# Shaping a nanobody against human NLRP4

The starting design is a 125-residue nanobody modelled against a mostly helical surface of human NACHT, LRR and PYD domains-containing protein 4 (NLRP4). All structures and binding outcomes here are computed predictions, with no assay behind them.

Target sequence: GSMAASFFSDFGLMWYLEELKKEEFRKFKEHLKQMTLQLELKQIPWTEVKKASREELANLLIKHYEEQQAWNITLRIFQKMDRKDLCMKVMRERTGYTKTYQAHAKQKFSRLE

Starting nanobody: QVQLQESGGGLVQAGGSLRLSCAASGRTSSIRYMGWFRKAPGKEREFVAAINWPDGKTYYADSVKGRFAFSRDNAKNTVYLQMNSLKPEDTAVYYCVARVRDDDSDSPSGSKDYWGQGTQVTVSS

Here is the predicted structure of the unmutated complex.
């Protein structure tokens, strides 16, 4: 047995953030700021987000929001960026190592605003 | 422009070990990550392990942590996946992947993935 639900690594987020072009990654950061404000979530200091590489941002997301919430935020931003292709890719590939705690039932793409 | 050659798959009894190899050739200087994914019948392809090429940091899926070990031979541009304490649920086709930075600004993605042909790993009970 493993604690699969608690161990989605920052590598997984980084892997998919690498799919964003430079401009898209900058926009991802702006969406992150807006969405976390709107959801009244704890804010990662903007100075840290703005300067973060894809790897550093993945680490920050996991550290501040924990794995499940970090993925929920990320997938919602991908959807807002018209990158539903990335959302589908994550759902196909991520399920294999987090399937015990199937987050997709809680993450329905159309239900996140 | 990156080509991957995989080897080391096969049939093994539960509790046994196998070592997968993946040799990269071509424009290997642009590789940022190498990794392994696996696909079992009736399941989606899933992440197994990866290495950040510049700094050598390794990452593992929770289901294989402590049992699988990723390593590399810098001189041969080759990565290895040592798989110990194998279980029937590890049965899958294992694919090596190399992710490179995509230099084409018109690309729909910021990176490009090159995949190996896959090597079958079968673990009997």
């Amino acid at each position: 047995g493993s604690m699969a639900a608690s161990f989605f690594s920052d590598f997984g987020l980084m892997w998919y953030l690498e799919e964003l072009k430079k401009e898209e990654f900058r926009k991802f950061k702006e969406h992150l700021k807006q969405m976390t404000l709107q959801l009244e979530l704890k804010q990662i200091p903007w100075t840290e987000v703005k300067k973060a590489s894809r790897e550093e941002l993945a680490n920050l997301l996991i550290k501040h929001y924990e794995e499940q919430q970090a993925w929920n935020i990320t997938l919602r931003i991908f959807q807002k960026m018209d990158r539903k292709d990335l959302c589908m890719k994550v759902m196909r590939e991520r399920t294999g190592y987090t399937k015990t705690y199937q987050a997709h039932a809680k993450q329905k793409f159309s239900r996140l605003e | 422009q990156v080509q991957l050659q995989e080897s080391g798959g096969g049939l093994v009894q539960a509790g046994g070990s196998l070592r997968l190899s993946c040799a990269a050739s071509g424009r290997t200087s642009s590789i940022r990550y190498m990794g392994w994914f696996r696909k079992a019948p009736g399941k989606e392809r899933e992440f197994v392990a990866a290495i950040n090429w510049p700094d050598g940091k390794t990452y593992y899926a929770d289901s294989v942590k402590g049992r699988f070990a990723f390593s590399r031979d810098n001189a041969k541009n080759t990565v290895y996946l040592q798989m110990n304490s194998l279980k029937p649920e590890d049965t899958a086709v294992y694919y090596c992947v190399a992710r490179v930075r995509d230099d084409d600004s018109d690309s729909p993605s910021g990176s490009k993935d090159y995949w190996g042909q896959g090597t079958q790993v079968t673990v009997s009970s």

Numbering runs sequentially along each chain and follows no antibody scheme. The binder's framework residues Phe37 and Phe47, with Ala50 and Tyr59 of the CDR2 loop, cover a hydrophobic patch formed by target Phe11, Met14 and Trp15. CDR1 adds Tyr33, while CDR3 reaches target Trp15, Glu19, Lys21 and Lys89. Each round changes the binder, starting from the best version so far, called the working design.

## Round 1: glycine in place of Tyr33, histidine in place of Arg99

Tyr33 rests against target Met14, Trp15 and Glu18, hydrogen-bonding to the last. Arg99 lies on target Trp15 and forms a salt bridge with Glu19. Do these changes raise, lower or preserve predicted binding?

Prediction: They lower it.

The variant has no reliable pose. Glycine lacks a side chain and histidine is mostly uncharged, so lost packing and charge pairing may both contribute.

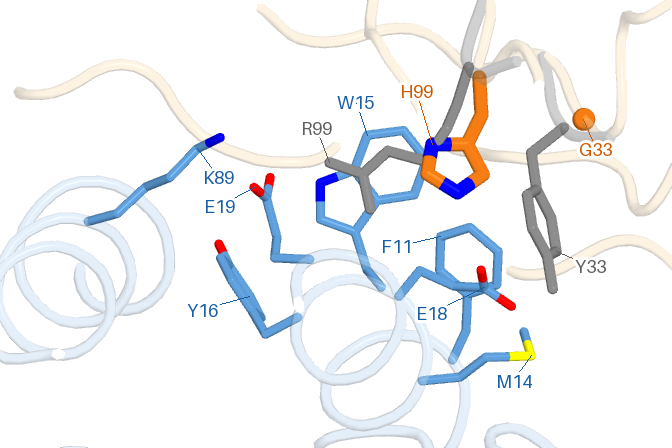
Gly33 and His99 overlaid on the earlier pose near target Trp15, Glu18 and Glu19, with old side chains gray, new ones orange and target residues blue. Throughout, dashed lines are the polar contacts of just the one model drawn; only those that persist from model to model count as bonds in the text.

## Round 2: arginine in place of Tyr33, asparagine in place of Gly110

Tyr33 borders the hydrophobic patch, and Gly110 shares a backbone hydrogen bond with target Glu19. If only predicted improvements merit your budget, does this pair qualify?

Prediction: It doesn't; binding goes down.

No dependable placement emerges. Arginine may sit poorly by the patch, or asparagine may restrict a turn that glycine allows.

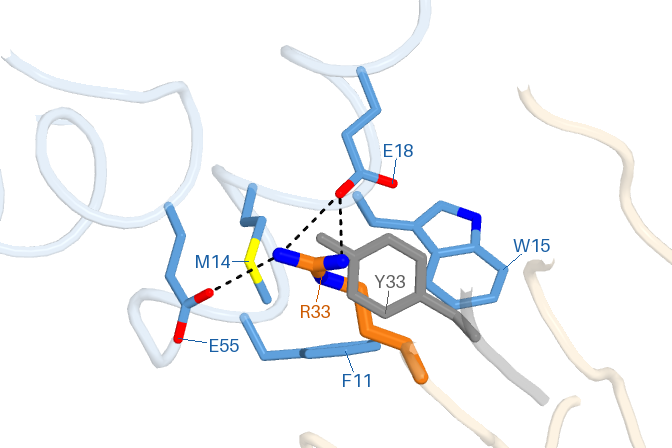
Arginine in place of Tyr33, near target Met14, Trp15 and Glu18.

## Round 3: asparagine in place of Tyr59

Tyr59 lies against target Phe11 and Met14. Does asparagine give the target a stronger predicted partner than the working design?

Prediction: No, a weaker one.

The pose is uncertain, but a short polar amide probably cannot cover these nonpolar residues as a ring does.

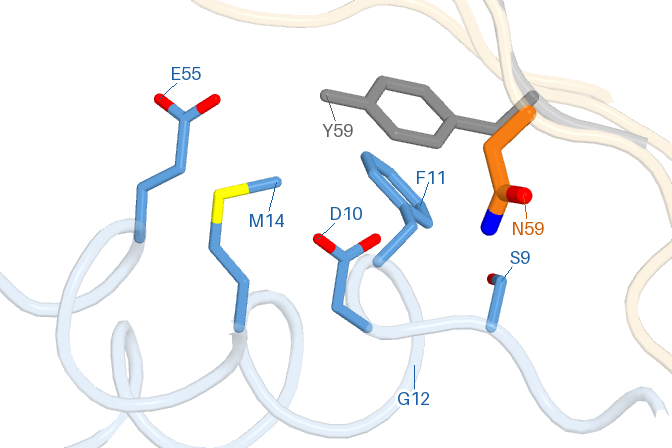
Asn59 overlaid on the earlier pose, near target Phe11 and Met14.

## Round 4: isoleucine in place of Tyr59, proline in place of Asp106

Tyr59 covers target Phe11 and Met14, whereas Asp106 in CDR3 has no consistent partner. Would you class this variant as affinity-enhancing, affinity-reducing or neutral in the model?

Prediction: Affinity-reducing.

No clear binding mode appears. Hydrophobicity alone may not replace a flat ring, although proline could also distort CDR3.

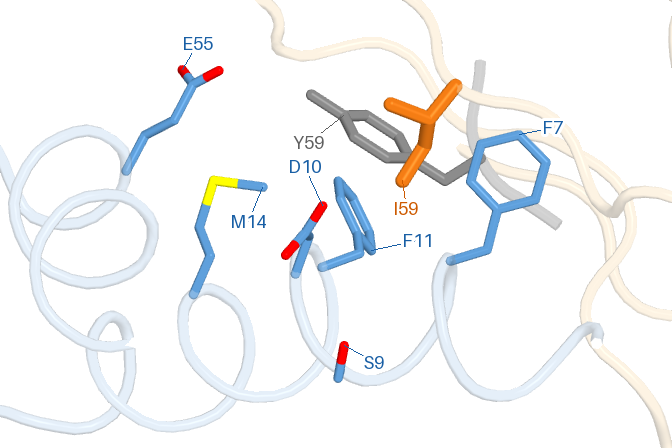
Isoleucine in place of Tyr59, near target Phe7, Phe11 and Met14.

## Round 5: valine in place of Tyr33, aspartate in place of Ser107, leucine in place of Ser109

Tyr33 hydrogen-bonds to target Glu18, the Ser107 backbone to target Lys21, and Ser109 to target Glu19. Is expected binding up, down or flat?

Prediction: Down.

The new contacts cannot be placed with confidence. Losing the Ser109 hydroxyl is one possible cost, but the three effects are inseparable.

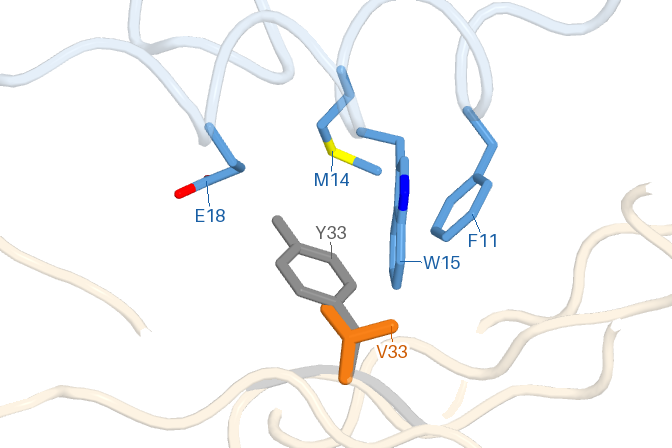
Val33 overlaid on the earlier pose, near target Met14, Trp15 and Glu18.

## Round 6: tryptophan in place of Arg99, tyrosine in place of Ser107

Arg99 bonds to the target's Trp15 backbone and Glu19 side chain, while Ser107 meets target Lys21. Do two aromatics raise, lower or preserve computed binding?

Prediction: They lower it.

The complex is poorly defined. Tryptophan cannot form a salt bridge, a plausible cost, though the tyrosine may contribute too.

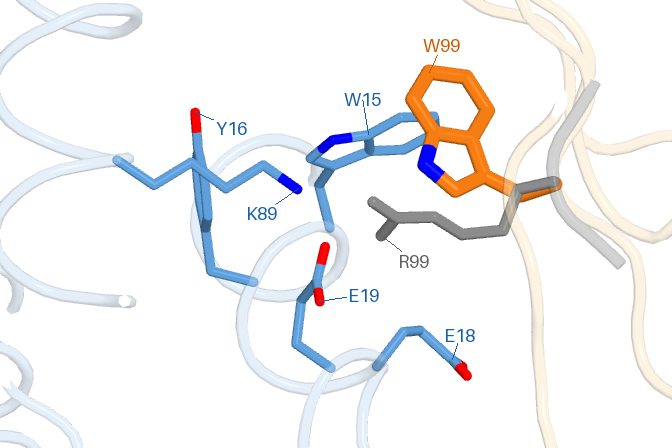
Trp99 overlaid on the earlier pose, near target Trp15, Glu19 and Lys89.

## Round 7: valine in place of Tyr33, lysine in place of Arg101, glycine in place of Ser109

Tyr33 and Ser109 bond to target Glu18 and Glu19 respectively, and Arg101 makes no lasting contact. Does this trio qualify for a budget reserved for predicted gains?

Prediction: It doesn't; binding falls.

Without a trustworthy pose, contacts cannot explain the drop. Glycine may loosen CDR3. The starting nanobody remains the working design.

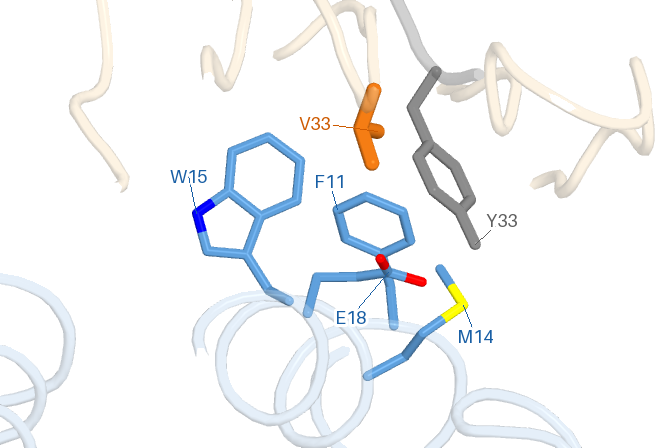
Valine in place of Tyr33, near target Phe11, Met14 and Trp15.

## Round 8: valine in place of Tyr33, isoleucine in place of Val97

Tyr33 spans target Met14, Trp15 and Glu18, while Val97, at the base of CDR3, only grazes target Trp15. Does this pair make a stronger predicted partner?

Prediction: Yes, a stronger one.

The binder shifts, setting Val33 against target Phe11 and Ile97 against target Trp15. Binder Arg32 and Lys57 gain salt bridges to target Glu18 and Asp10 respectively, and binder Asn52 meets target Met14. Shrinking one side chain while enlarging the other probably improves the fit. Val33 also appears in losing variants, so the credit goes to the pair, and both carry forward.

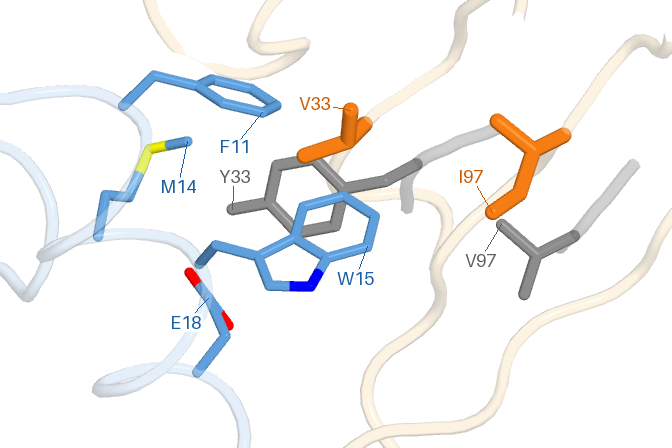
Val33 and Ile97 with target Phe11, Met14, Trp15 and Glu18.

## Round 9: tryptophan in place of Asp55, leucine in place of Ser111

Binder Asp55 in CDR2 sits near the similarly negative target Glu55, and Ser111 brushes target Glu18 and Glu19. Is this variant predicted to be affinity-enhancing, affinity-reducing or neutral?

Prediction: Strongly affinity-reducing.

No convincing pose remains. Bulky hydrophobic groups beside these acids may cost more than removing the repulsion gains.

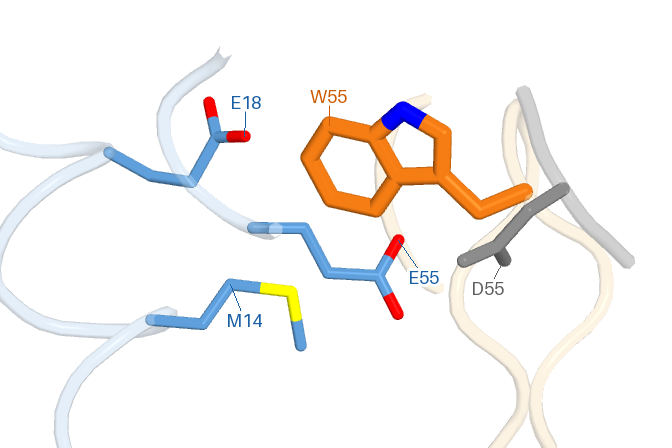
Tryptophan in place of Asp55, near target Met14, Glu18 and Glu55.

## Round 10: aspartate in place of Arg32

Arg32 in CDR1 forms salt bridges with target Glu18 and Glu55. After this charge reversal, is modelled binding up, down or flat?

Prediction: Far down.

The placement becomes unreliable. An acid facing two glutamates most likely turns attraction into repulsion.

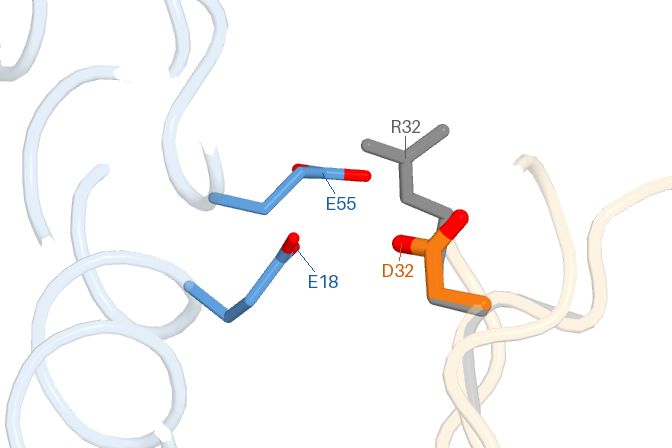
Asp32 overlaid on the earlier pose, near target Glu18 and Glu55.

## Round 11: aspartate in place of Ser109, alanine in place of Gly110

Ser109 now only skims target Glu19 and Lys21, while Gly110 keeps its backbone bond to that glutamate. Do these changes raise, lower or preserve predicted binding?

Prediction: They lower it sharply.

The model settles on no firm arrangement. Aspartate may repel target Glu19, and alanine may disfavor the loop shape behind the backbone bond.

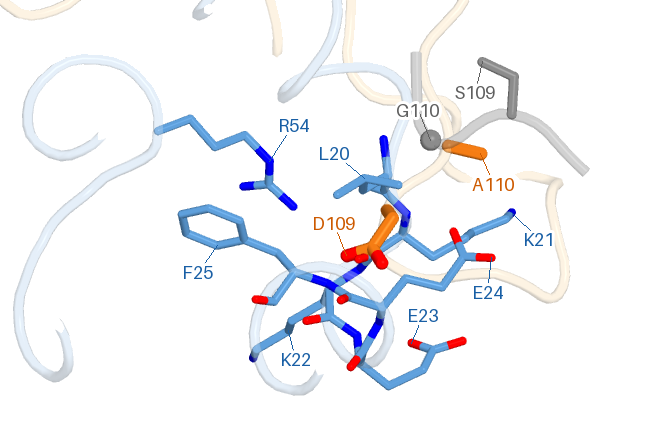
Asp109 and Ala110 overlaid on the earlier pose, near target Leu20, Lys21 and Lys22.

## Round 12: valine in place of Ile97, tyrosine in place of Ser107

Ile97 presses on target Trp15, and the Ser107 backbone bonds to target Lys21. With funds only for expected improvements, does this pair qualify?

Prediction: It doesn't; binding goes down.

Both contacts survive, but binder Arg32 loses its salt bridge to target Glu18. The smaller valine may seat the binder differently, though the tyrosine could also be responsible.

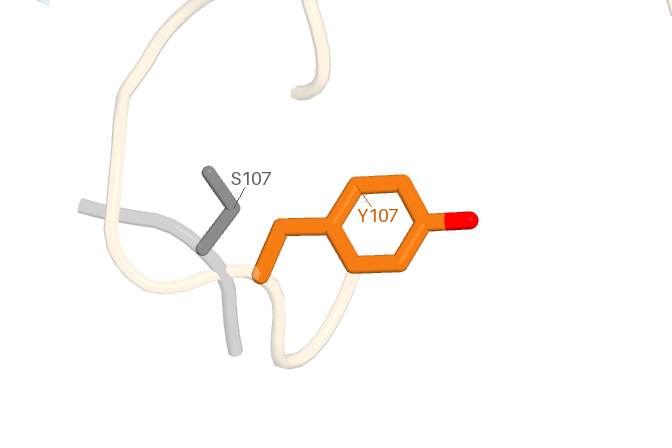
Tyrosine in place of Ser107, with no target residue near enough to draw.

## Round 13: serine in place of Asp55

Binder Asp55 still faces the negative charge of target Glu55. Does serine give the target a stronger predicted partner?

Prediction: Yes, a much stronger one.

Ser55 hydrogen-bonds to target Glu55, and binder Tyr59 now does too. This single change apparently replaces repulsion with a small hydrogen-bond donor, without the bulk of tryptophan. Ser55 joins the working design.

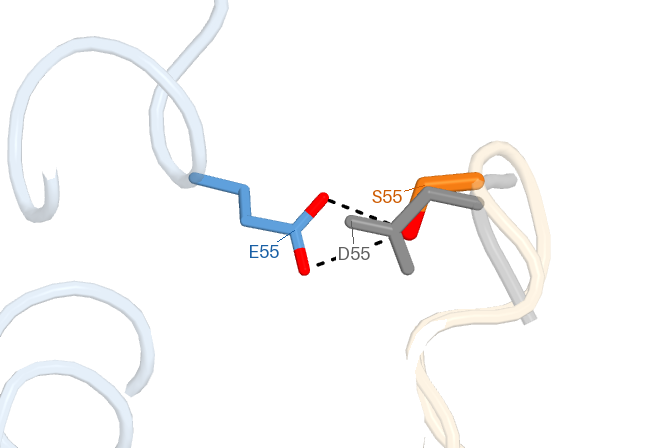
Serine in place of Asp55, beside target Glu55.

## Round 14: asparagine in place of Arg101

Arg101 now bonds to the backbones of target Glu18 and Leu20 and forms a salt bridge with that glutamate, but lies near positive target Arg54. Is asparagine affinity-enhancing, affinity-reducing or neutral in the model?

Prediction: About neutral.

Asn101 holds no stable contact, and binder Arg32 loses its bridge to target Glu18. Binder Asp103 and Ser109 gain contacts with target Lys21, which, with less repulsion, may offset the losses. The working design keeps Arg101.

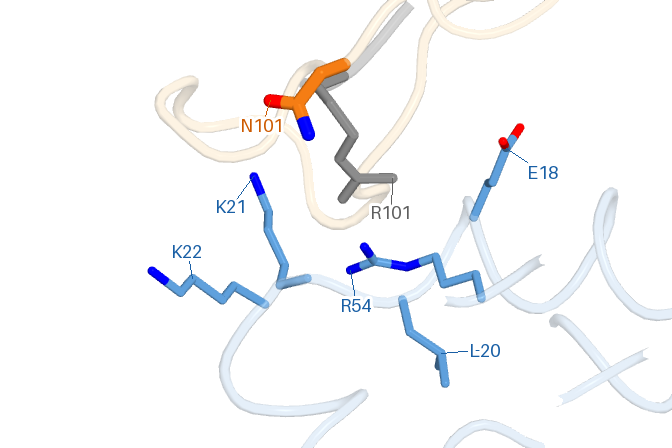
Asparagine in place of Arg101, near target Glu18, Leu20 and Arg54.

## Round 15: tyrosine in place of Arg99

Arg99 lies along target Trp15 and pairs with Glu19, despite nearby target Lys89. Is computed binding up, down or flat with tyrosine?

Prediction: Far down.

Tyr99 touches target Trp15, Glu18 and Glu19, but offers the last only a hydrogen bond. The binder shifts, losing the bridge from Lys57 to target Asp10 and the backbone bonds from Asp102 and Asp103 to target Lys21. Packing apparently cannot replace a flexible, positive side chain here.

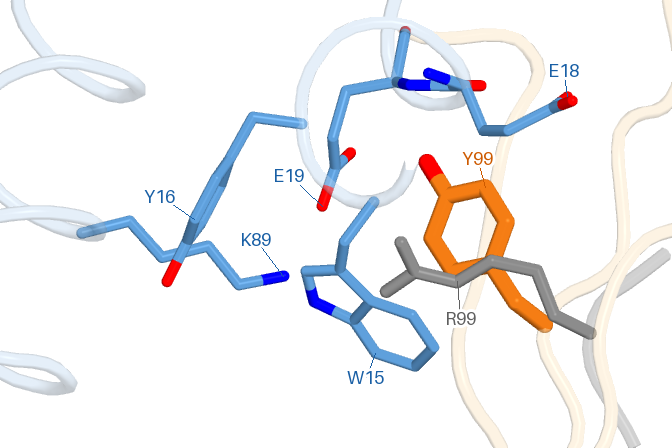
Tyrosine in place of Arg99, near target Trp15, Glu18 and Glu19.

## Round 16: leucine in place of Ser55, isoleucine in place of Ser111, alanine in place of Asp113

Ser55 bonds to target Glu55. Ser111 lightly contacts target Glu18 and Glu19, and Asp113 just reaches target Trp15. Do nonpolar replacements raise, lower or preserve predicted binding?

Prediction: They lower it greatly.

Leu55 and Ile111 lean on the same glutamates, Ala113 has no regular partner, and CDR3 loses backbone bonds to target Lys21. Covering acids without supplying hydrogen bonds is probably costly, as round 9 also suggests.

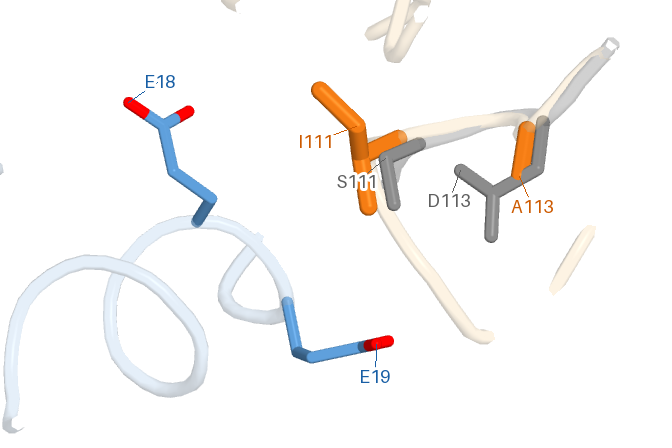
Ile111 and Ala113 with target Glu18 and Glu19, the old binder overlaid on the new pose.

## Round 17: lysine in place of Arg99, asparagine in place of Arg101, alanine in place of Pro108

Arg99 engages target Trp15 and Glu19, and Arg101 pairs with target Glu18 near Arg54. Pro108 skirts target Glu19, Lys21, Glu24 and Arg83. Does this trio earn a place in a budget for predicted gains?

Prediction: It qualifies; binding goes up.

Lys99 keeps the packing and backbone bond to target Trp15 and the bridge to Glu19. Asn101 has no persistent contact, and Ala108 grazes target Lys21. Framework Phe37 and Glu44 gain contacts with target Phe7 and Gly96 respectively, while CDR3 loses bonds to target Lys21 and Lys22. This trade does not clearly explain the gain. Asn101 alone is neutral, so the other changes or the combination may help the loop settle. All three are kept.

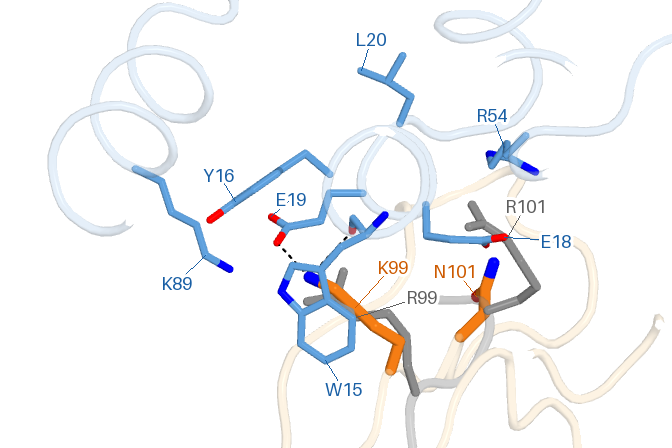
Lys99 and Asn101 with target Trp15, Glu18, Glu19 and Arg54.

## The resulting design

The best design overall carries Val33, Ser55, Ile97, Lys99, Asn101 and Ala108. It is predicted to bind far better than the start, with a confidently modelled interface.

Final nanobody: QVQLQESGGGLVQAGGSLRLSCAASGRTSSIRVMGWFRKAPGKEREFVAAINWPSGKTYYADSVKGRFAFSRDNAKNTVYLQMNSLKPEDTAVYYCIAKVNDDDSDSASGSKDYWGQGTQVTVSS

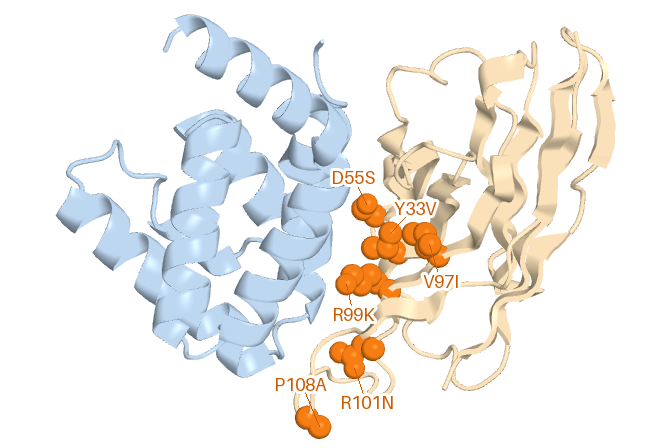
The whole final complex, with the target pale blue, the binder pale orange and side chains that differ from the start as orange spheres.

## What this target wants from a binder

The predictions favor fitted hydrophobic cover over target Phe7, Phe11, Met14 and Trp15. The binder supplies it through aromatic Phe37, Phe47 and Tyr59, small Ala50, and the branched pair Val33 and Ile97.

Around that patch, they favor polar partners for the target's acids: binder Arg32 for Glu18, Lys57 for Asp10, lysine or arginine at 99 for Glu19, and a small donor such as Ser55 for Glu55. In the final model, binder Asp106 and Asp113 also pair with target Arg54 and Lys89, and Ser111 bonds to the backbone of target Glu18.

They disfavor aspartate at binder positions 32 and 55, asparagine at 59 and tyrosine at 99. Less certainly, because those changes come in combinations, they also disfavor bulky hydrophobic residues at 55 and 111 and replacing Ser109 or Gly110.